# Editing a two-helix minibinder against an Rrf2 regulator

The target was an Rrf2 family transcriptional regulator from Rhodobacterales. Its binding site was a largely helical, hydrophobic surface, with charged residues and loops along the edges.

Target sequence: MRLTEFTDYALRILIFAASKDGKNVTIEEAAAVYGISAPHLKKVVRTLTREGFLEAKRGRSGGFRLARPSETINLGSVIRATESDFALVECFRADNKCLITRSCRLPRIFDSAIEAMLEVFDRYSLSDIVVDGSDFPIP

Starting binder, 74 residues: SEEEEEKEAEEKRREAIEEFEKIMKKALDAVKEEAGGGDGGSEKWIKKFFRFYFKLKFILNIIFAEAERRRRRR

Predicted starting complex, target first:
């Protein structure tokens, strides 16, 4: 359950930051807009910063902003970065080595389906969901 | 024109949703063939996959609905 919730918050944070046209925003501002706890958002921002989608600013303000233009932020990449713990093909038993048992066929089927679904998102960037022509230069 | 761009965006949304549903159907059909419909361990994986599928589908719909709604409200 937390996997999809984390990704949902990540996309909301990115949309919020994009709407600010490169200006720094704070965790508190985003928390107020979406009604989400600040500690939860701090974890999301930390992950997005580590993955290169956000740029954190140290100091008294403690803000963040998009690390690069929204049209260069691939939605499939965002989902992969925030759902990294959803790998379904994982050996969870020490006595069952997936490489030799082949008993993990169902997880592989699901993993292939998930990758195909993520490829659909690879066709879209963050700019496709932040629709305000005045906020983004037209090439 | 803006009208043509909105029409193209709606077409892309419809195509993306159709592709998404095809992938889901293909995966479920493969699961039925492999599992025979009854393994308790496979039910855990199936439930996790459904949750992920519905969340991704929900995100996809938000992506296109939000873009269209913002323009309409202006």
């Amino acid at each position: 359950m937390r996997l999809t919730e984390f990704t949902d918050y990540a996309l909301r944070i990115l949309i919020f930051a994009a709407s600010k046209d490169g200006k720094n925003v704070t965790i508190e501002e985003a928390a107020a807009v979406y009604g989400i706890s600040a500690p939860h958002l701090k974890k999301v921002v930390r992950t997005l910063t580590r993955e290169g989608f956000l740029e954190a600013k140290r100091g008294r303000s403690g803000g963040f902003r998009l690390a690069r233009p929204s049209e260069t932020i691939n939605l499939g990449s965002v989902i992969r970065a925030t759902e990294s713990d959803f790998a379904l093909v994982e050996c969870f038993r020490a006595d069952n080595k997936c490489l030799i048992t082949r008993s993990c066929r169902l997880p592989r089927i699901f993993d292939s389906a998930i990758e195909a679904m993520l490829e659909v998102f690879d066709r879209y960037s963050l700019s496709d969901i932040v629709v305000d022509g005045s906020d983004f230069p037209i090439p | 024109s803006e009208e043509e761009e909105e029409k193209e965006a709606e077409e892309k949304r419809r195509e993306a949703i159709e592709e998404f549903e095809k992938i889901m159907k293909k995966a479920l059909d493969a699961v039925k063939e492999e599992a025979g419909g009854g393994d308790g361990g496979s039910e855990k994986w199936i439930k996790k996959f459904f949750r992920f599928y519905f969340k991704l589908k929900f995100i996809l719909n938000i992506i296109f609905a939000e873009a269209e709604r913002r323009r309409r409200r202006r």

All structures and binding changes here were computed by a model that assesses predicted interfaces, and none were measured. Each variant was built from and compared with the reference, the best design up to that point.

## F20Y and K48Y

Binder F20, on helix 1, lay against target M117 and F121, while K48, on helix 2, touched target L88. Making both tyrosine gave a predicted loss, and the variant could not be placed reliably. Burying a hydroxyl at position 20 may have been costly, though either edit could have been responsible.

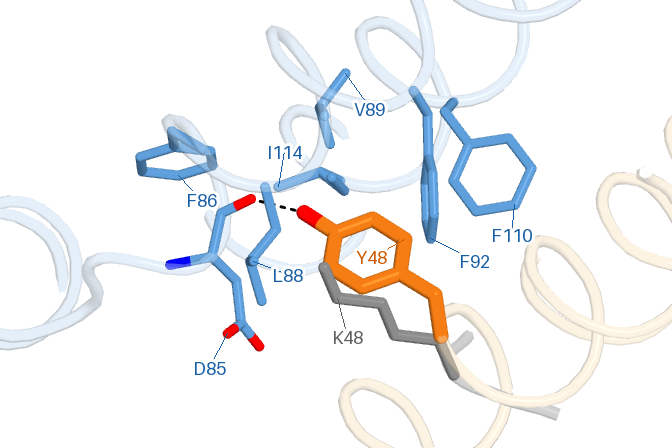
K48Y near target F86, L88 and F110, with the old side chain gray, the new one orange and target residues blue. Dashes in these pictures mark polar contacts in a single prediction; the text counts only contacts that most of the models share.

## E34D and I46L

On helix 1, E34 formed a salt bridge with target R105 and touched L106 and I109. On helix 2, I46 grazed target F110. Predicted affinity held about steady. The shorter D34 touched only R105, without the bridge, while L46 settled against F110, so small changes may have offset each other.

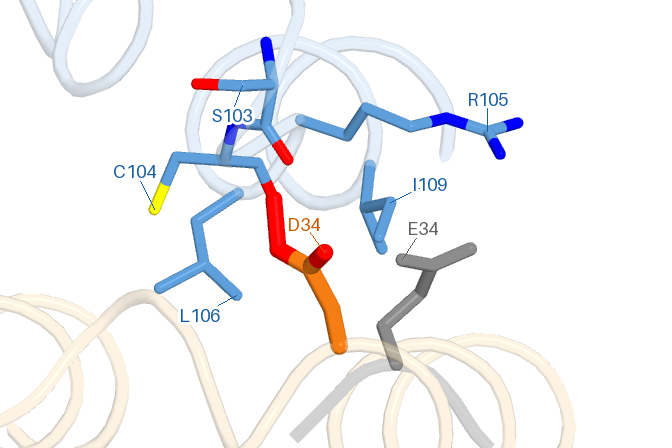
E34D beside target R105, L106 and I109.

## F20Y, A30G and I46L

These edits altered F20 at target M117 and F121, helix 1's A30 at target I109, and I46 near target F110. Predicted affinity fell, and the binding pose was uncertain. F20Y had now featured in two losses, but glycine, which removes a methyl group and tends to loosen helices, was also a suspect.

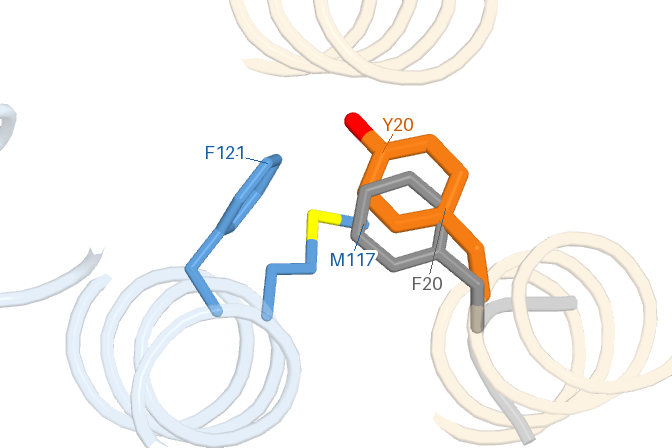
F20Y beside target M117 and F121.

## A16F, A30I and F49N

Two helix 1 alanines grew: A16, against target Y124, and A30, against I109. Helix 2's F49, which covered target F110, A113, I114 and M117, became asparagine. The result was a large predicted loss with no dependable pose. Crowding at the alanine positions and a polar amide on a greasy patch were both plausible causes.

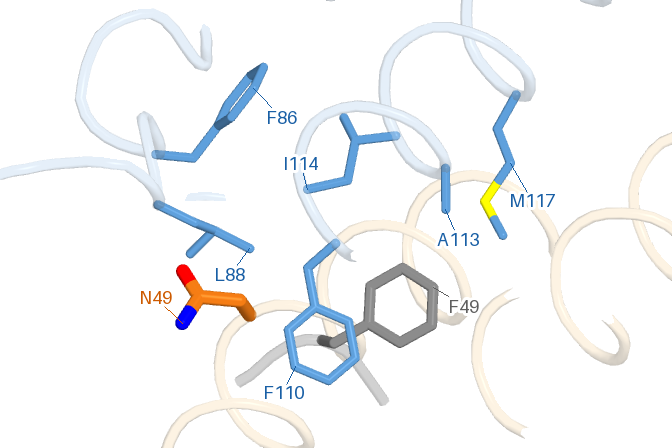
F49N near target F110, A113, I114 and M117, with the variant laid onto the earlier design's pose.

## E34D and K48M

E34, the partner of target R105, was shortened again, and K48, next to target L88, lost its charge. The pair was computed to be roughly neutral. D34 kept the salt bridge this time, and M48 touched target C91. Neither position seemed to need its original side chain.

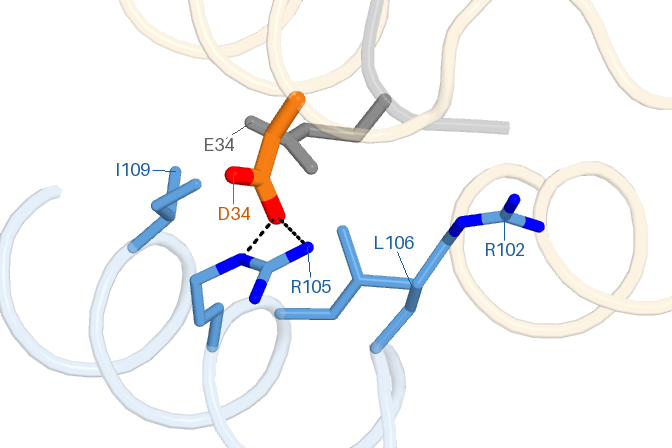
E34D with target R102, R105, L106 and I109.

## E19I, V31I and R70Q

On helix 1, E19 brushed target V120 and R123, and V31 met L106 and F110. Helix 2's R70 hydrogen-bonded to the backbone of target V131. Predicted affinity hardly moved. I19 rested on V120, I31 kept only L106, and binder K48 reached F110. Q70 had no lasting contact, suggesting that the lost hydrogen bond was dispensable or compensated.

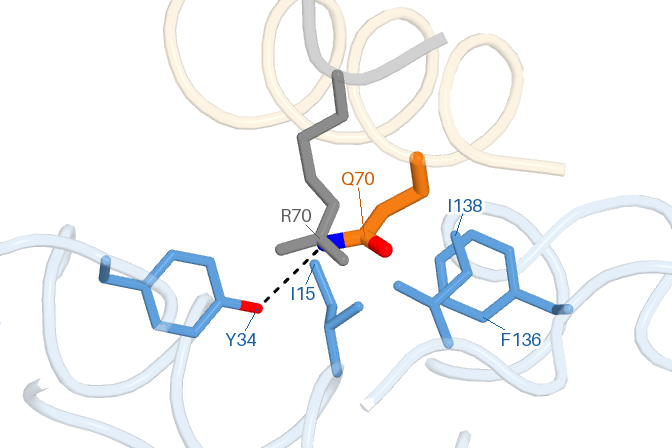
R70Q near target I15, F136 and I138, with the old binder laid onto the new pose.

## E8A, A16S and I62F

Binder A16 sat against target Y124, while neither E8 nor helix 2's I62 touched the target consistently. The three edits brought a predicted gain, and this variant became the reference.

S16 stayed against Y124 and added a hydrogen bond to it. F62 reached target L11 and R12, binder K12 bonded to the backbone of target R123, and A8 remained out of contact. A small polar group and a ring covering unused surface probably both helped, although neither was tested alone.

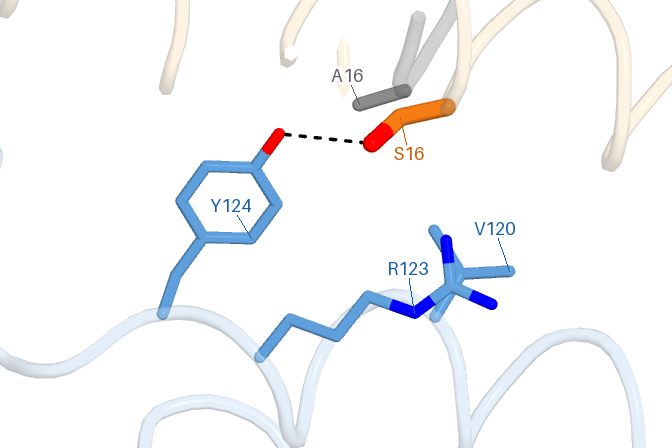
A16S beside target V120, R123 and Y124.

## G41Q and K55R

On helix 2, G41 had no lasting target contact, while K55 touched target T4 and formed salt bridges with E83 and D85. Predicted affinity was essentially unchanged. Q41 stayed clear of the target. R55 kept T4 and the E83 bridge and exchanged D85 for L3, apparently an even trade.

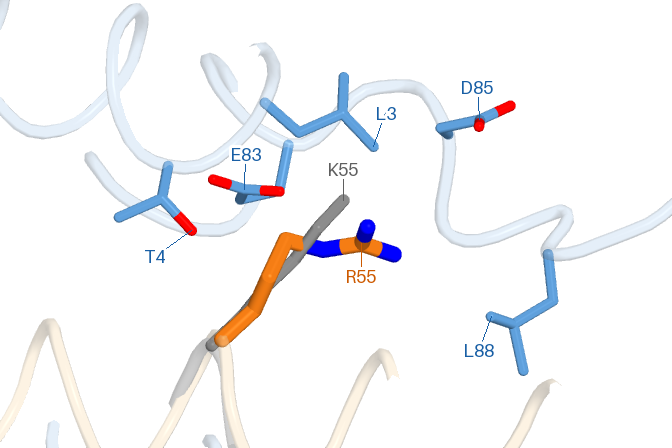
K55R among target L3, T4, E83 and D85.

## I59V and L60Q

Binder I59 nestled among target L3, T7, I79 and F121, and its helix 2 neighbor L60 also met F121. Predicted affinity fell sharply, leaving no trustworthy pose. Valine may have left a cavity, and glutamine probably put a polar group where it could not easily hydrogen-bond.

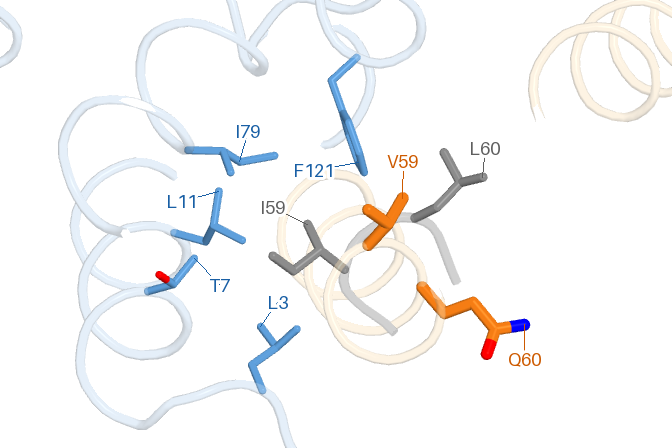
I59V and L60Q near target L3, I79 and F121, with the variant laid onto the earlier design's pose.

## G41Q and F49L

G41, still away from the target, again became glutamine, and F49, spanning target F110, A113, I114 and M117, became leucine. This was computed to be favorable, and the variant took over as the reference.

Q41 only skimmed target L106, and L49 kept just F110. Binder K48 and F52 now also met F110, while V31 lost it. S16 kept its hydrogen bond but no longer lay snugly against target Y124. The contacts did not clearly explain the gain. Perhaps leucine let its neighbors settle around F110, or glutamine steadied the helix.

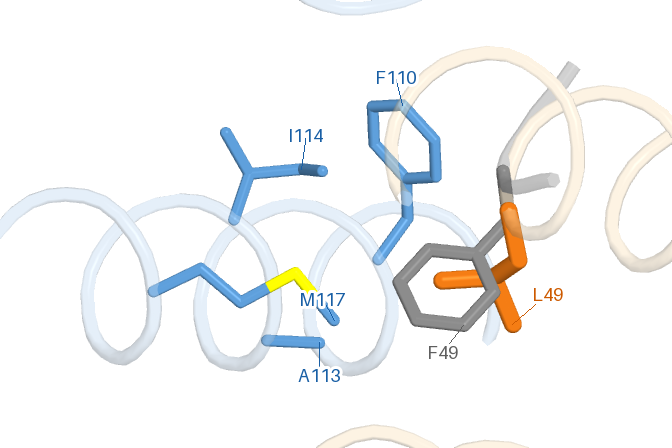
F49L beside target F110, A113, I114 and M117.

## L49F, Y53H and F62W

Three helix 2 residues changed: L49 at target F110, Y53 at M117, and F62 at L11, R12 and I15. A predicted loss followed. H53 and W62 kept the same partners. F49 regained its broad footprint, but binder K48 and F52 lost target F110. That rearrangement may have hurt, as may the more polar histidine or bulkier tryptophan.

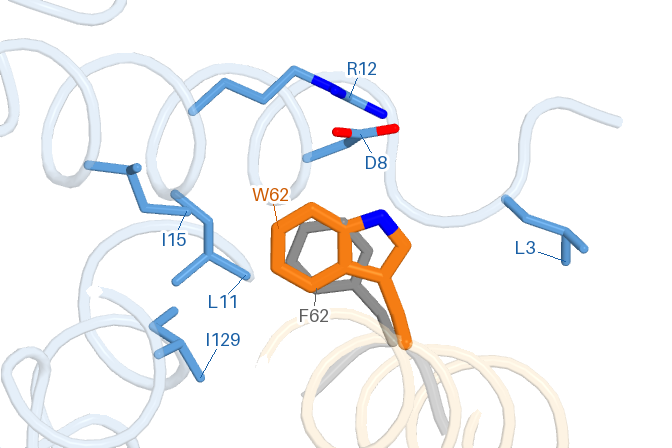
F62W beside target L11, R12 and I15.

## E34A and E66Q

Two binder glutamates lost their charge. E34 bridged to target R105 and touched L106 and I109, and E66, on helix 2, lay against target I15 and I129. Predicted affinity rose, making this the new reference.

A34 made only glancing contacts. Q66 met target I129 and I138, and binder R69 now bonded to the backbone of target D135 and rested on I138 and P139. Removing a charge beside hydrophobic residues may have let this target loop draw closer, though the edits were not separated.

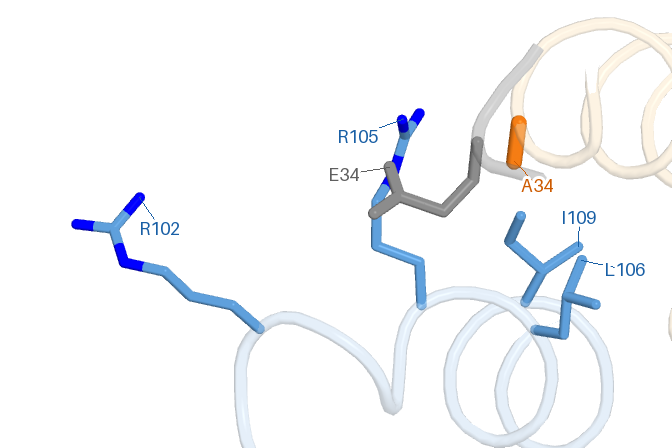
E34A near target R105, L106 and I109.

## K12R, K55R and R70A

Binder K12, on helix 1, bonded to the backbone of target R123 and touched Y124. K55 bridged to target E83 and touched F86. R70 bonded to the backbones of target S127 and V130 and touched D128. There was no appreciable predicted change.

The arginine at binder position 12 only brushed its partners, R55 kept the E83 bridge, and A70 met target I129. The lost hydrogen bonds probably mattered little, perhaps because water could replace them.

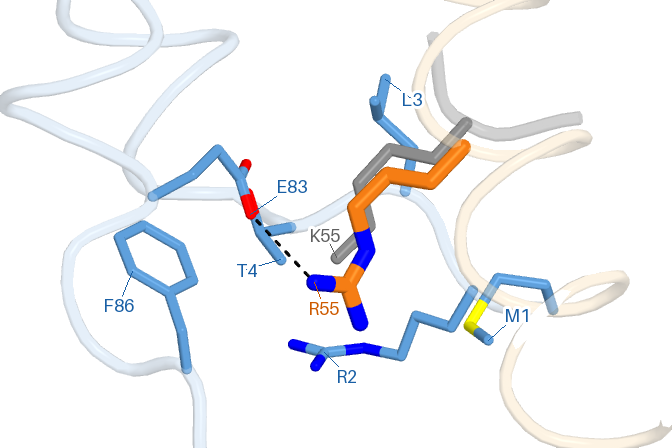
K55R among target L3, T4, E83 and F86.

## S16M and L49F

Binder S16 hydrogen-bonded to target Y124, and L49 rested on target F110. Enlarging both was computed to be strongly unfavorable. M16 touched target V120 and Y124 without the hydrogen bond, and F49 spread out again. Meanwhile, binder K48 lost target F110, F64 lost Y124, and R69 lost its bond to D135. The extra bulk may have shifted the binder enough to disturb distant contacts.

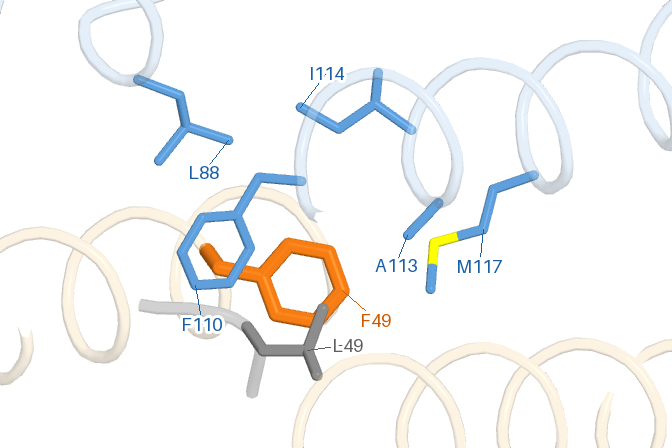
L49F beside target F110, A113, I114 and M117.

## W45M, Y53F and K55R

On helix 2, W45 covered target L106, P107 and F110, Y53 met M117, and K55 engaged E83 and F86. These edits produced a large predicted loss.

M45 exchanged target P107 for F92, F53 stayed on M117, and R55 kept the E83 bridge. Binder L60 gained target V120, but E19 lost it, K12 left Y124, and the S16 hydrogen bond disappeared. Since K55R had appeared in two neutral variants, losing the tryptophan ring or tyrosine hydroxyl was the likelier cause.

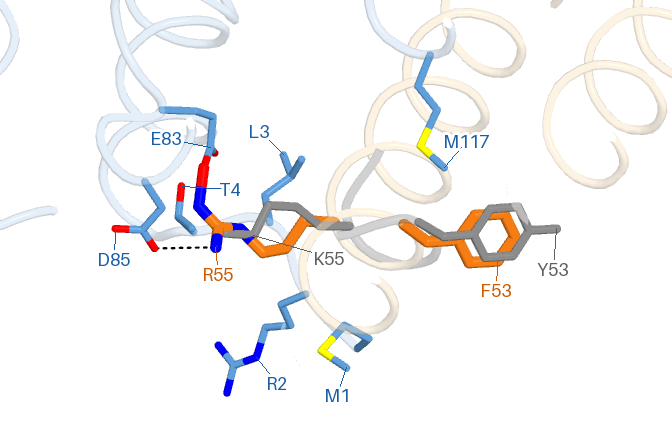
K55R and Y53F with target T4, E83 and M117.

## K12R and K48G

Binder K12 engaged the backbone of target R123 and the side of Y124, and K48 touched target F110. Predicted affinity stayed about level. The new arginine kept only Y124, and G48 scarcely reached F110, suggesting that neither lysine was essential.

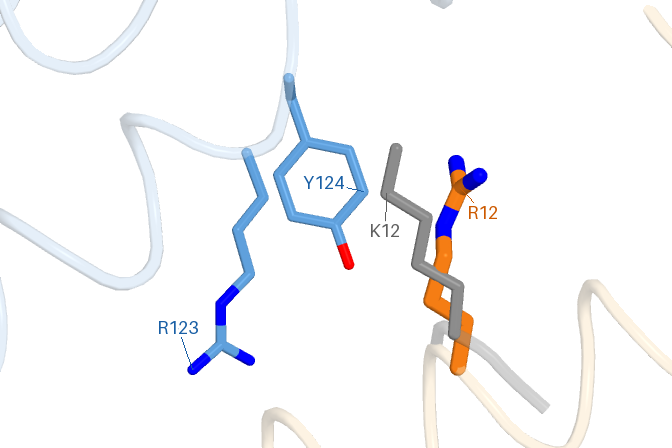
K12R beside target R123 and Y124.

## What this target wants

The best design was the E34A and E66Q variant, which also carried E8A, A16S, G41Q, F49L and I62F. It showed a large predicted gain over the start, with a confidently modelled interface.

Final sequence: SEEEEEKAAEEKRRESIEEFEKIMKKALDAVKEAAGGGDGQSEKWIKKLFRFYFKLKFILNFIFAQAERRRRRR

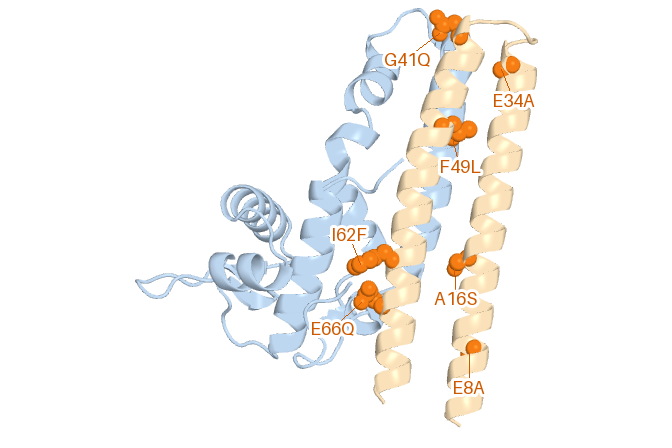
The whole final complex, with the target pale blue, the binder pale orange and side chains that differ from the start as orange spheres.

Because edits came in groups, the lessons for single positions are inferences. The predictions favored a hydrophobic center, with binder F20, I23, L56, I59, L60 and I63 covering the surface around target M117 and F121. Around target F110, they favored W45, F52 and a medium-sized leucine at 49, with Y53 kept beside target M117.

Toward the edges, the predictions favored a small hydrogen-bonding serine at binder position 16 for target Y124, phenylalanine at 62 for target L11, R12 and I15, and neutral glutamine at 66, with R69 along the target's D135–P139 loop. Lysine or arginine at 55 paired with target E83. Binder positions 12, 34, 48 and 70 tolerated substitution, and the salt bridge to target R105 appeared unnecessary.

The changes to avoid, all seen in predicted losses, were more polar side chains at binder positions 20, 49 and 60, bulk at 16, a return to phenylalanine at 49, and trimming W45 or I59.